Biochemist: Which surface of the target does the binder cover, and what are the sequences?

Structural biologist: It covers a patch of strands and loops on a mosquito (Culicidae) farnesoic acid O-methyl transferase domain-containing protein. The structures and binding outcomes here are all computed, with none measured experimentally.

Biochemist: The target sequence, possibly a single domain, is: MKVVLLVALVQFSAASRSYHGNNVNTFEATYGCLQYSTNHGYEYAHPYYSTAKFENLKVTPGNVTYMRMGVLARNDGHIRLSPVEYPYDKTEMNELVLSGWANTAIEIRRYTRTDHKTRINNRVFLHTRSDGLLSEFSPMMFTMSIDTHGNVRLVKDGDEYPFIEFKDPKISFKYIGFCNWDAPAIYFFDCPFEVDHRKCEGIAFT

The starting nanobody is: QVQLQESGGGLVQAGGSLRLSCAASGSSIKSYDVGWYRQAPGKQREFVAISFSLSTVYAGSVKGRFTISRDNAKNTVYLQMNSLEPEDTAVYYCNVQRGPYDYWGQGTQVTVSA

The predicted pose of the binder on its target:
């Protein structure tokens, strides 16, 4: 083992403080994520990020893809799953509306996007109650899994069971986009599955 | 909070015309994209027409025969359907869209006899 001790000491000095033995800083869960923040609204031409550039995706031998993300908003977490970076020429794509309707419902969609403002042929795969899923004070971190048959699950950090399951046999995307509606939103994406406090000091632990 | 009520459906012979209306209440429609969809028995709801920004888009099967319009003063959306064919037989739904949300009416039946 190399001189890990020197780097480990720096890692320990950067560790979060705990209150009453618990870590009360819920934003530590976002450590190592990429971030997108917006208050521009649903109809703004928000960027789409190539999943080919993500460093933390996990793909199992059975070809199940896992990606960890987070949303900080009082309502309306919007995750757009697009086959192309600029889906403005009659492009079929999926959208997850996490706690729309003032933080009360989740809706899972596929539609054809005609420009940055407008969609047609909206097909709803799921519309369900979600009272209080999001908060502007604490990021809601979750992992999305997608298998080869289009089965999709969303599981919060620390939970055993998904808060959302649906099936879209046509789900296929290379880009992830994010937007907001009437509240500002911060998105965390390409998140590590394990928060490694040692990485910021250059120490590698296993 | 917008509520939509369609009217103007009915039975018509092939080659005939109908004008569907969709009265909106609870909110002004002038800030919405407005549209029409239809659903035939045993089929998925399909796009017919939408008016958004400065553009109008029609499904290929109705282009040239159907015209969407609106009257913001009456808070009403219209679908003028000409040269009707038996394949146009469906329940027609009004739709308005703003941002991430859609609002739907309960539908009006259109039946086109041969």
């Amino acid at each position: 083992m190399k001189v890990v001790l020197l780097v480990a000491l720096v890692q320990f000095s950067a560790a979060s403080r705990s209150y009453h033995g618990n870590n009360v800083n819920t934003f530590e869960a976002t450590y190592g994520c990429l971030q997108y923040s917006t208050n521009h609204g649903y109809e703004y031409a928000h960027p789409y990020y190539s999943t080919a550039k993500f460093e933390n995706l996990k793909v199992t031998p059975g070809n199940v893809t896992y990606m960890r993300m987070g949303v900080l908003a009082r309502n309306d977490g919007h995750i757009r799953l697009s086959p192309v970076e600029y889906p403005y020429d009659k492009t079929e794509m999926n959208e997850l509306v996490l706690s729309g309707w003032a933080n009360t419902a989740i809706e899972i969609r596929r539609y054809t996007r005609t420009d940055h403002k407008t969609r047609i042929n909206n097909r709803v795969f799921l519309h369900t109650r979600s009272d209080g899923l999001l908060s502007e004070f604490s990021p809601m971190m979750f992992t999305m899994s997608i298998d080869t048959h289009g089965n999709v699950r969303l599981v919060k950090d620390g939970d055993e069971y998904p808060f959302i399951e649906f099936k879209d046999p046509k789900i296929s995307f290379k880009y992830i986009g994010f937007c907001n509606w009437d509240a500002p939103a911060i998105y965390f994406f390409d998140c590590p599955f394990e928060v490694d406090h040692r990485k910021c000091e250059g120490i590698a632990f296993t | 909070q917008v509520q939509l009520q369609e009217s103007g459906g009915g039975l018509v012979q092939a080659g005939g015309s109908l004008r569907l209306s969709c009265a909106a209440s609870g909110s002004s429609i002038k800030s919405y994209d407005v549209g029409w969809y239809r659903q035939a028995p045993g089929k998925q709801r399909e796009f017919v027409a939408i008016s958004f920004s400065l553009s109008t888009v029609y499904a290929g099967s109705v282009k040239g025969r159907f015209t969407i319009s609106r009257d913001n003063a009456k808070n009403t959306v219209y679908l003028q359907m000409n040269s009707l064919e038996p394949e146009d037989t469906a329940v027609y739904y009004c739709n308005v869209q703003r941002g991430p949300y859609d609002y739907w009416g309960q539908g009006t039946q259109v039946t086109v006899s041969a």

Structural biologist: Numbering is sequential along each chain, with no antibody scheme. Every swap is in the nanobody, and each candidate is compared with the template, the best design so far.

Biochemist: What does Val57→Tyr in CDR2 do?

Structural biologist: Predicted binding is greatly reduced. Val57 has no stable target contact, yet with tyrosine the complex cannot be placed reliably. The contacts don't explain why.

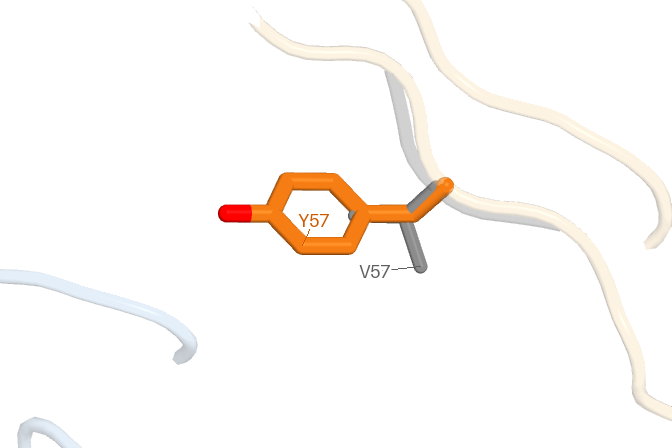
Val57→Tyr on the earlier pose, with the old side chain gray and the new orange; target residues, blue elsewhere, are too distant to appear. These views use one predicted model apiece and draw its polar contacts as dashes; the text goes by what most predictions agree on, which may be fewer bonds.

Biochemist: And Arg98→Ser with Asp102→Leu, in CDR3?

Structural biologist: The pair is predicted to be strongly deleterious. Arg98 grazes target Trp181, while Asp102 forms a salt bridge with target Arg119 and a hydrogen bond with Asn122. No reliable pose remains. Leucine cannot make those polar contacts, but either swap could be responsible.

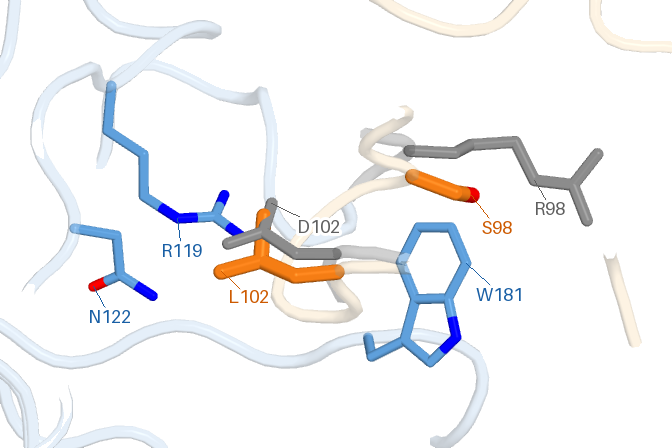
Arg98→Ser and Asp102→Leu on the earlier pose, with target Arg119, Asn122 and Trp181.

Biochemist: How about Phe52→His in CDR2?

Structural biologist: Predicted binding is improved. Histidine keeps the phenylalanine's packing against target Thr118 and adds a hydrogen bond to Asp115, suggesting that this polar spot suits a polar partner. Binder Ile50 now also rests on Thr118. This becomes the template.

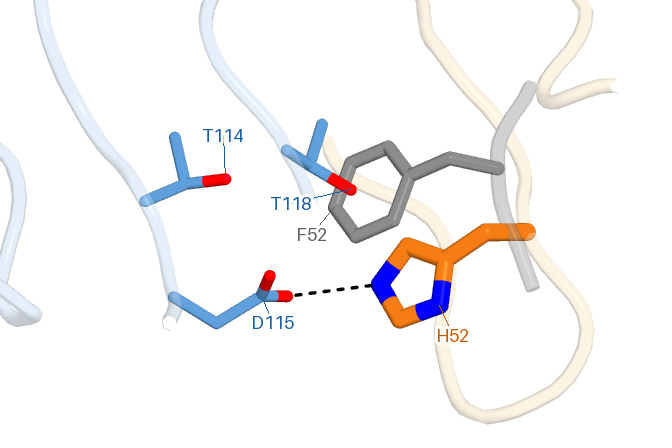
Phe52→His with target Thr114, Asp115 and Thr118.

Biochemist: What if that position then goes His52→Ser?

Structural biologist: It is superior by the score, and serine is carried forward. The hydrogen bond and packing give way to light contact with target Asp115 and Thr118, but binder Leu54 now lies against Asp115, His116 and Lys117. The smaller side chain may let CDR2 settle closer.

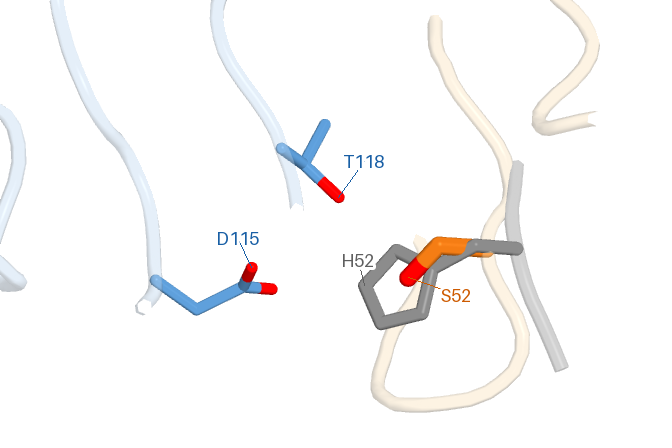
His52→Ser with target Asp115 and Thr118.

Biochemist: And Ser52→Tyr?

Structural biologist: Predicted binding is much weaker. Tyrosine presses against target Asp115 and Thr118, and binder Leu54 loses all three contacts. The large ring probably holds the loop away, so the template keeps serine.

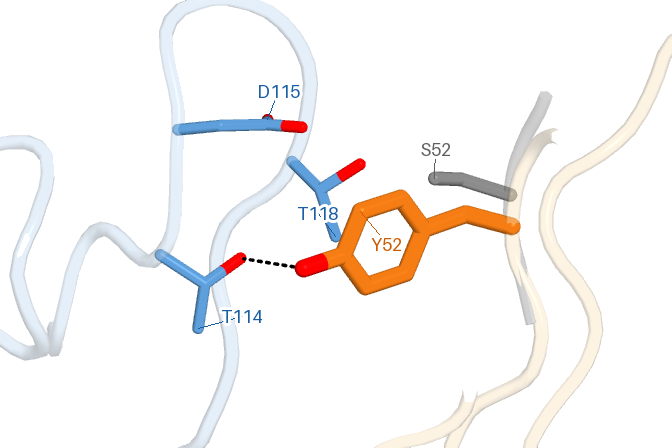
Ser52→Tyr with target Thr114, Asp115 and Thr118.

Biochemist: In CDR3, what comes of Tyr101→Leu?

Structural biologist: It is computed to be unfavorable. The binder's tyrosine packs against target Trp101 and hydrogen-bonds to that residue's backbone and to Asp76. Leucine forms neither bond and only brushes Trp101, Arg119 and Trp181. New packing of binder Arg98 against Trp181 apparently cannot compensate.

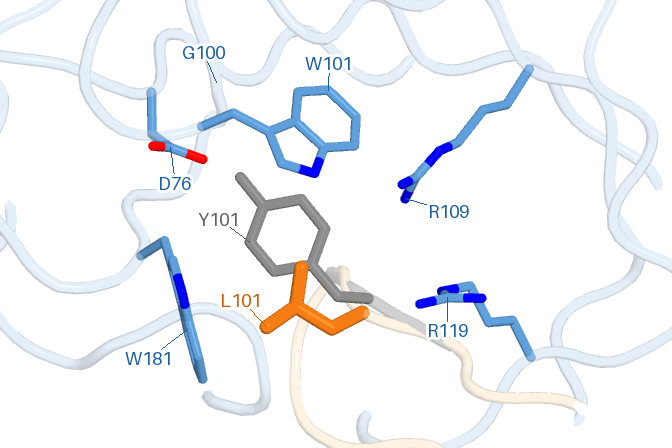
Tyr101→Leu with target Asp76, Trp101, Arg119 and Trp181.

Biochemist: What about Tyr101→Thr?

Structural biologist: Predicted binding is reduced here too. Threonine has a hydroxyl but seems too short to reach the tyrosine's partners, and it merely skims target Arg119. Binder Gln97 loses its hydrogen bond to Arg119, while Ser55 gains one to target Asp115.

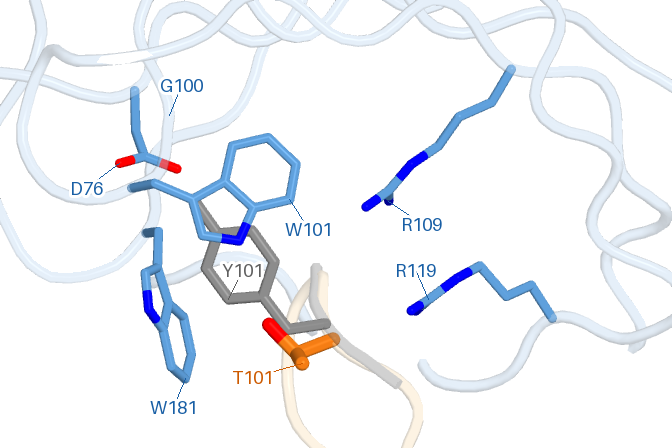
Tyr101→Thr with target Asp76, Trp101 and Arg119.

Biochemist: How does Ser53→Asp in CDR2 fare?

Structural biologist: Predicted binding is essentially unchanged, so the template stays. A glancing contact with target Lys117 becomes a salt bridge. The attraction may only repay the cost of pulling water off both charges.

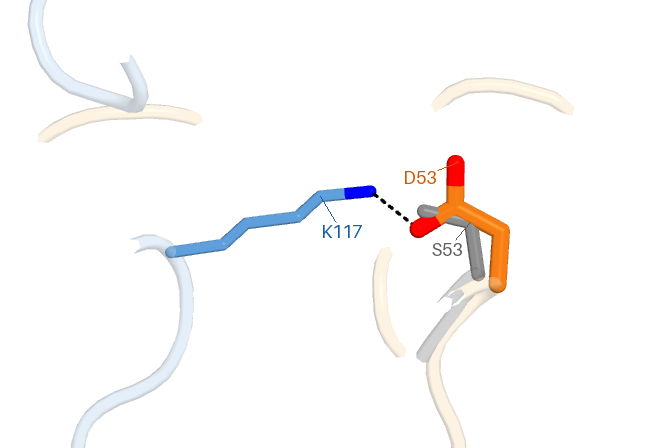
Ser53→Asp with target Lys117.

Biochemist: And Asp102→Glu in CDR3?

Structural biologist: That is predicted to be neutral and is not kept. The longer acid trades the salt bridge with target Arg119 for a hydrogen bond to Asn122, so that particular bridge appears replaceable.

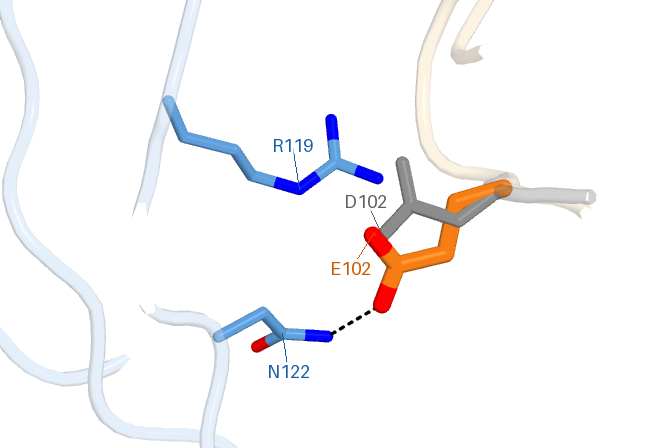
Asp102→Glu with target Arg119 and Asn122.

Biochemist: What happens with Ser55→Ala in CDR2?

Structural biologist: It is about level by the score. Both side chains make only slight contact with target Asp115, so the hydroxyl seems dispensable here. Binder Arg98 gains packing against target Trp181, and Gln97 loses its bond to Arg119.

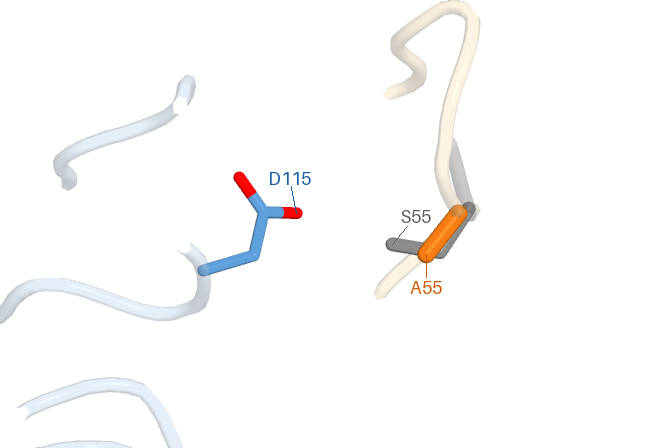
Ser55→Ala with target Asp115.

Biochemist: And Ser55→Asp?

Structural biologist: Again, predicted binding is about the same. Aspartate makes no lasting target contact, which may spare it repulsion from target Asp115. Binder Arg98 packs against Trp181 here too, and the template retains Ser55.

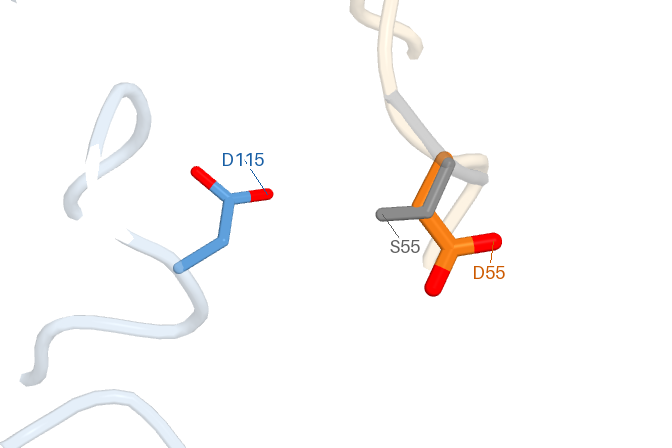
Ser55→Asp with target Asp115.

Biochemist: What does Tyr101→Phe do in CDR3?

Structural biologist: Predicted binding is weaker. The ring packs against target Trp101 and Trp181, but both hydrogen bonds are gone. Since only the hydroxyl is removed, those bonds probably matter beyond the aromatic packing. Tyrosine stays.

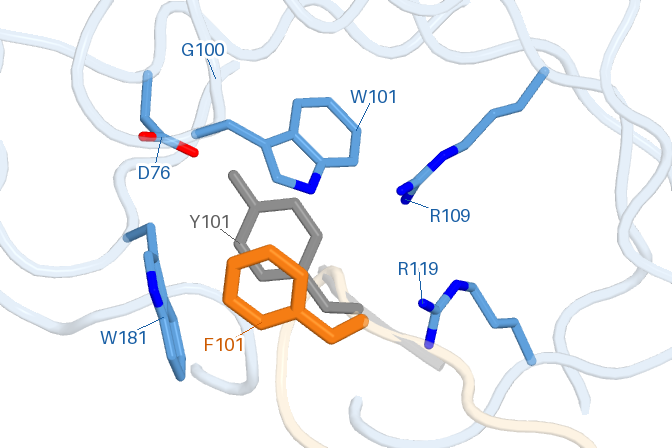
Tyr101→Phe with target Asp76, Trp101 and Trp181.

Biochemist: How about Ser52→Asn together with Ser53→Gly?

Structural biologist: The pair is computed to be neutral and is not adopted. Asparagine hydrogen-bonds to target Asp115 and Thr118, glycine gives up the light touch on Lys117, and binder Leu54 loses its packing. The gains may offset the losses, so losing those Leu54 contacts need not be costly.

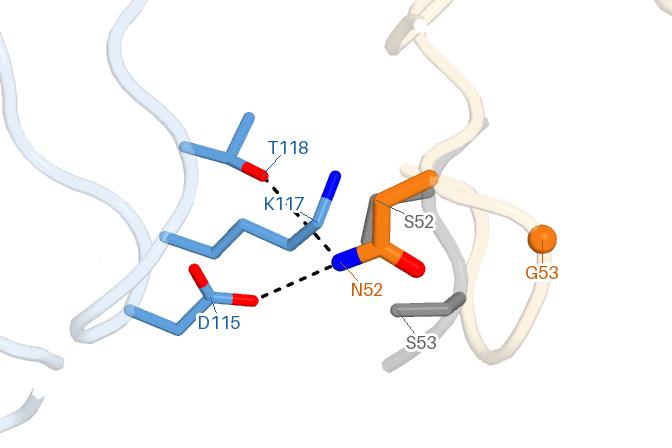
Ser52→Asn and Ser53→Gly with target Asp115, Lys117 and Thr118.

Biochemist: And Ser55→Gly?

Structural biologist: Predicted binding is largely unchanged. The faint contact with target Asp115 disappears, consistent with a side chain that contributes little. Elsewhere, binder Asp33 comes close to the like-charged target Glu43.

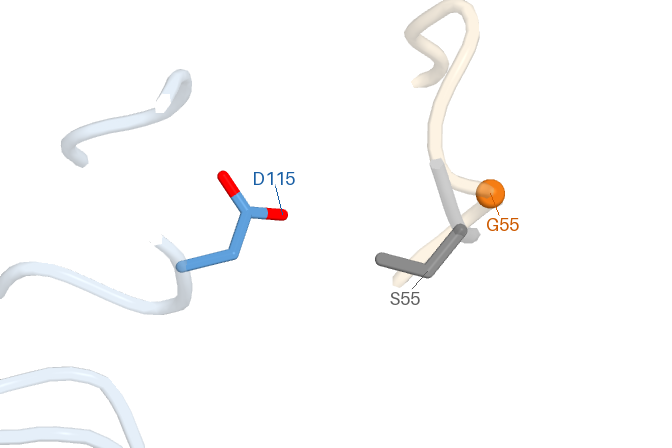
Ser55→Gly with target Asp115.

Biochemist: What about Val57→Lys in CDR2?

Structural biologist: It is predicted to be neutral, so valine stays. In this template valine just grazes target Lys90, whereas lysine lies against Thr114. A flexible chain may fit where the rigid tyrosine does not, though that comparison spans different templates.

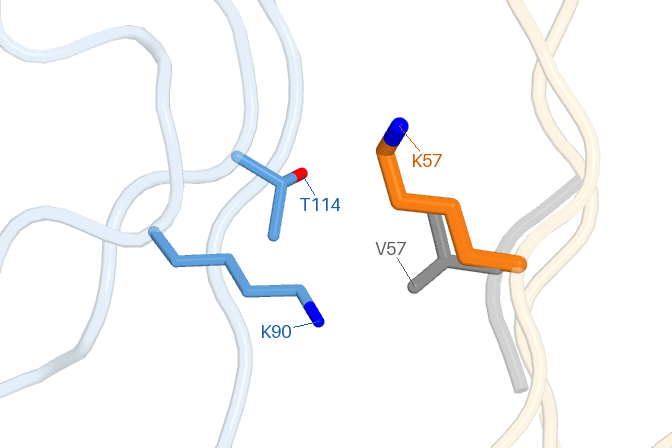
Val57→Lys with target Lys90 and Thr114.

Biochemist: What is the effect of Pro100→Val in CDR3?

Structural biologist: It is far inferior by the score. Proline nestles against target Tyr42, His78 and Trp181, and its backbone hydrogen-bonds to Arg109 and Arg119. With valine the pose shifts, leaving it only a slight contact with Arg119. Binder Gln97, Gly99 and Tyr101 lose bonds to target Arg119, Glu43 and Asp76, respectively. Proline likely both fits the aromatic cluster and holds the loop in shape.

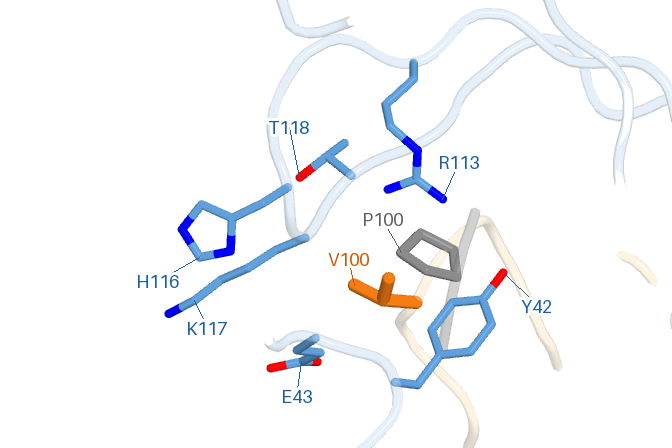
Pro100→Val, with the old binder laid onto the new pose, near target Tyr42, Glu43, Lys117 and Thr118.

Biochemist: And Ser31→Thr with Asp33→Pro, in CDR1?

Structural biologist: Predicted binding is stronger, and both swaps are kept. Ser31 has no stable contact, while threonine brushes target Glu43. Asp33 has a salt bridge with target Lys117 and a hydrogen bond with Thr118, and proline packs against both instead. Binder Ser52 gains hydrogen bonds to Asp115 and Thr118, and Ser53 to Lys117, although Gln97 and Gly99 lose bonds to Arg119 and Glu43. A closer CDR2 fit may explain the gain, but neither swap can be credited alone.

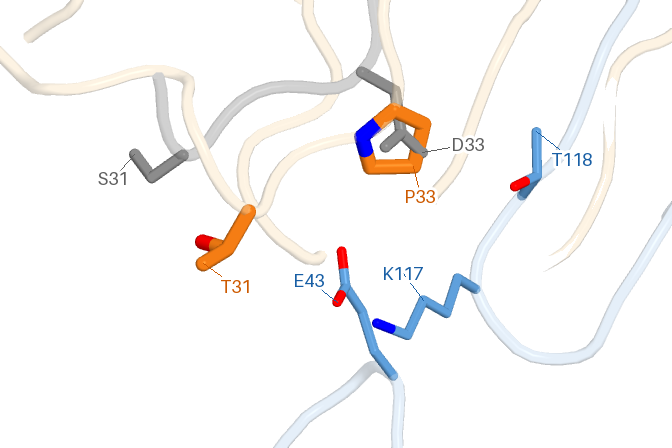
Ser31→Thr and Asp33→Pro with target Glu43, Lys117 and Thr118.

Biochemist: Which design is best overall?

Structural biologist: That one, carrying Ser31→Thr, Asp33→Pro and Phe52→Ser relative to the start. Its predicted binding is much stronger than the starting design's, and its interface is modelled with confidence.

Its sequence is: QVQLQESGGGLVQAGGSLRLSCAASGSSIKTYPVGWYRQAPGKQREFVAISSSLSTVYAGSVKGRFTISRDNAKNTVYLQMNSLEPEDTAVYYCNVQRGPYDYWGQGTQVTVSA

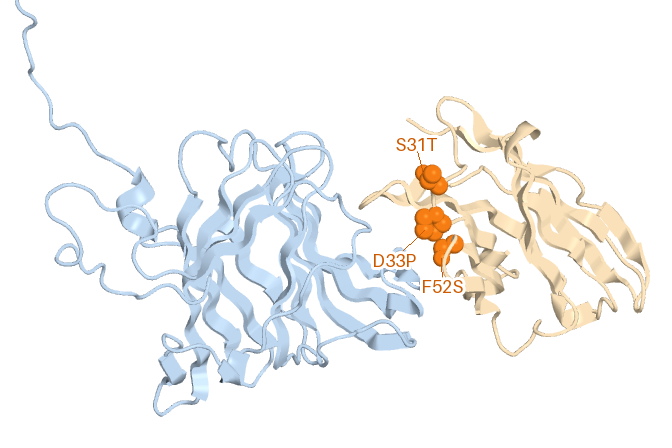
The final complex, with the target pale blue, the binder pale orange and the changed side chains as orange spheres.

Biochemist: So what does this target want from a binder?

Structural biologist: In CDR3, the predictions favor Pro100 against the target's aromatic cluster, and Tyr101, whose ring meets the target's tryptophans while its hydroxyl forms hydrogen bonds. Either acid serves at binder position 102. Framework Tyr37 and Phe47, with Ile50 in CDR2, meet target Asn121 and Ile120, though no swap probes them.

Along target Asp115 to Thr118, the predictions favor a small polar residue at binder position 52, with Leu54 packing nearby and Thr31 and Pro33 taken as a pair. Position 55 tolerates several small residues, and adding a salt bridge at 53 brings no predicted gain. They argue against tyrosine at 52 or 57, replacing Pro100 or Tyr101, and combining Ser98 with Leu102.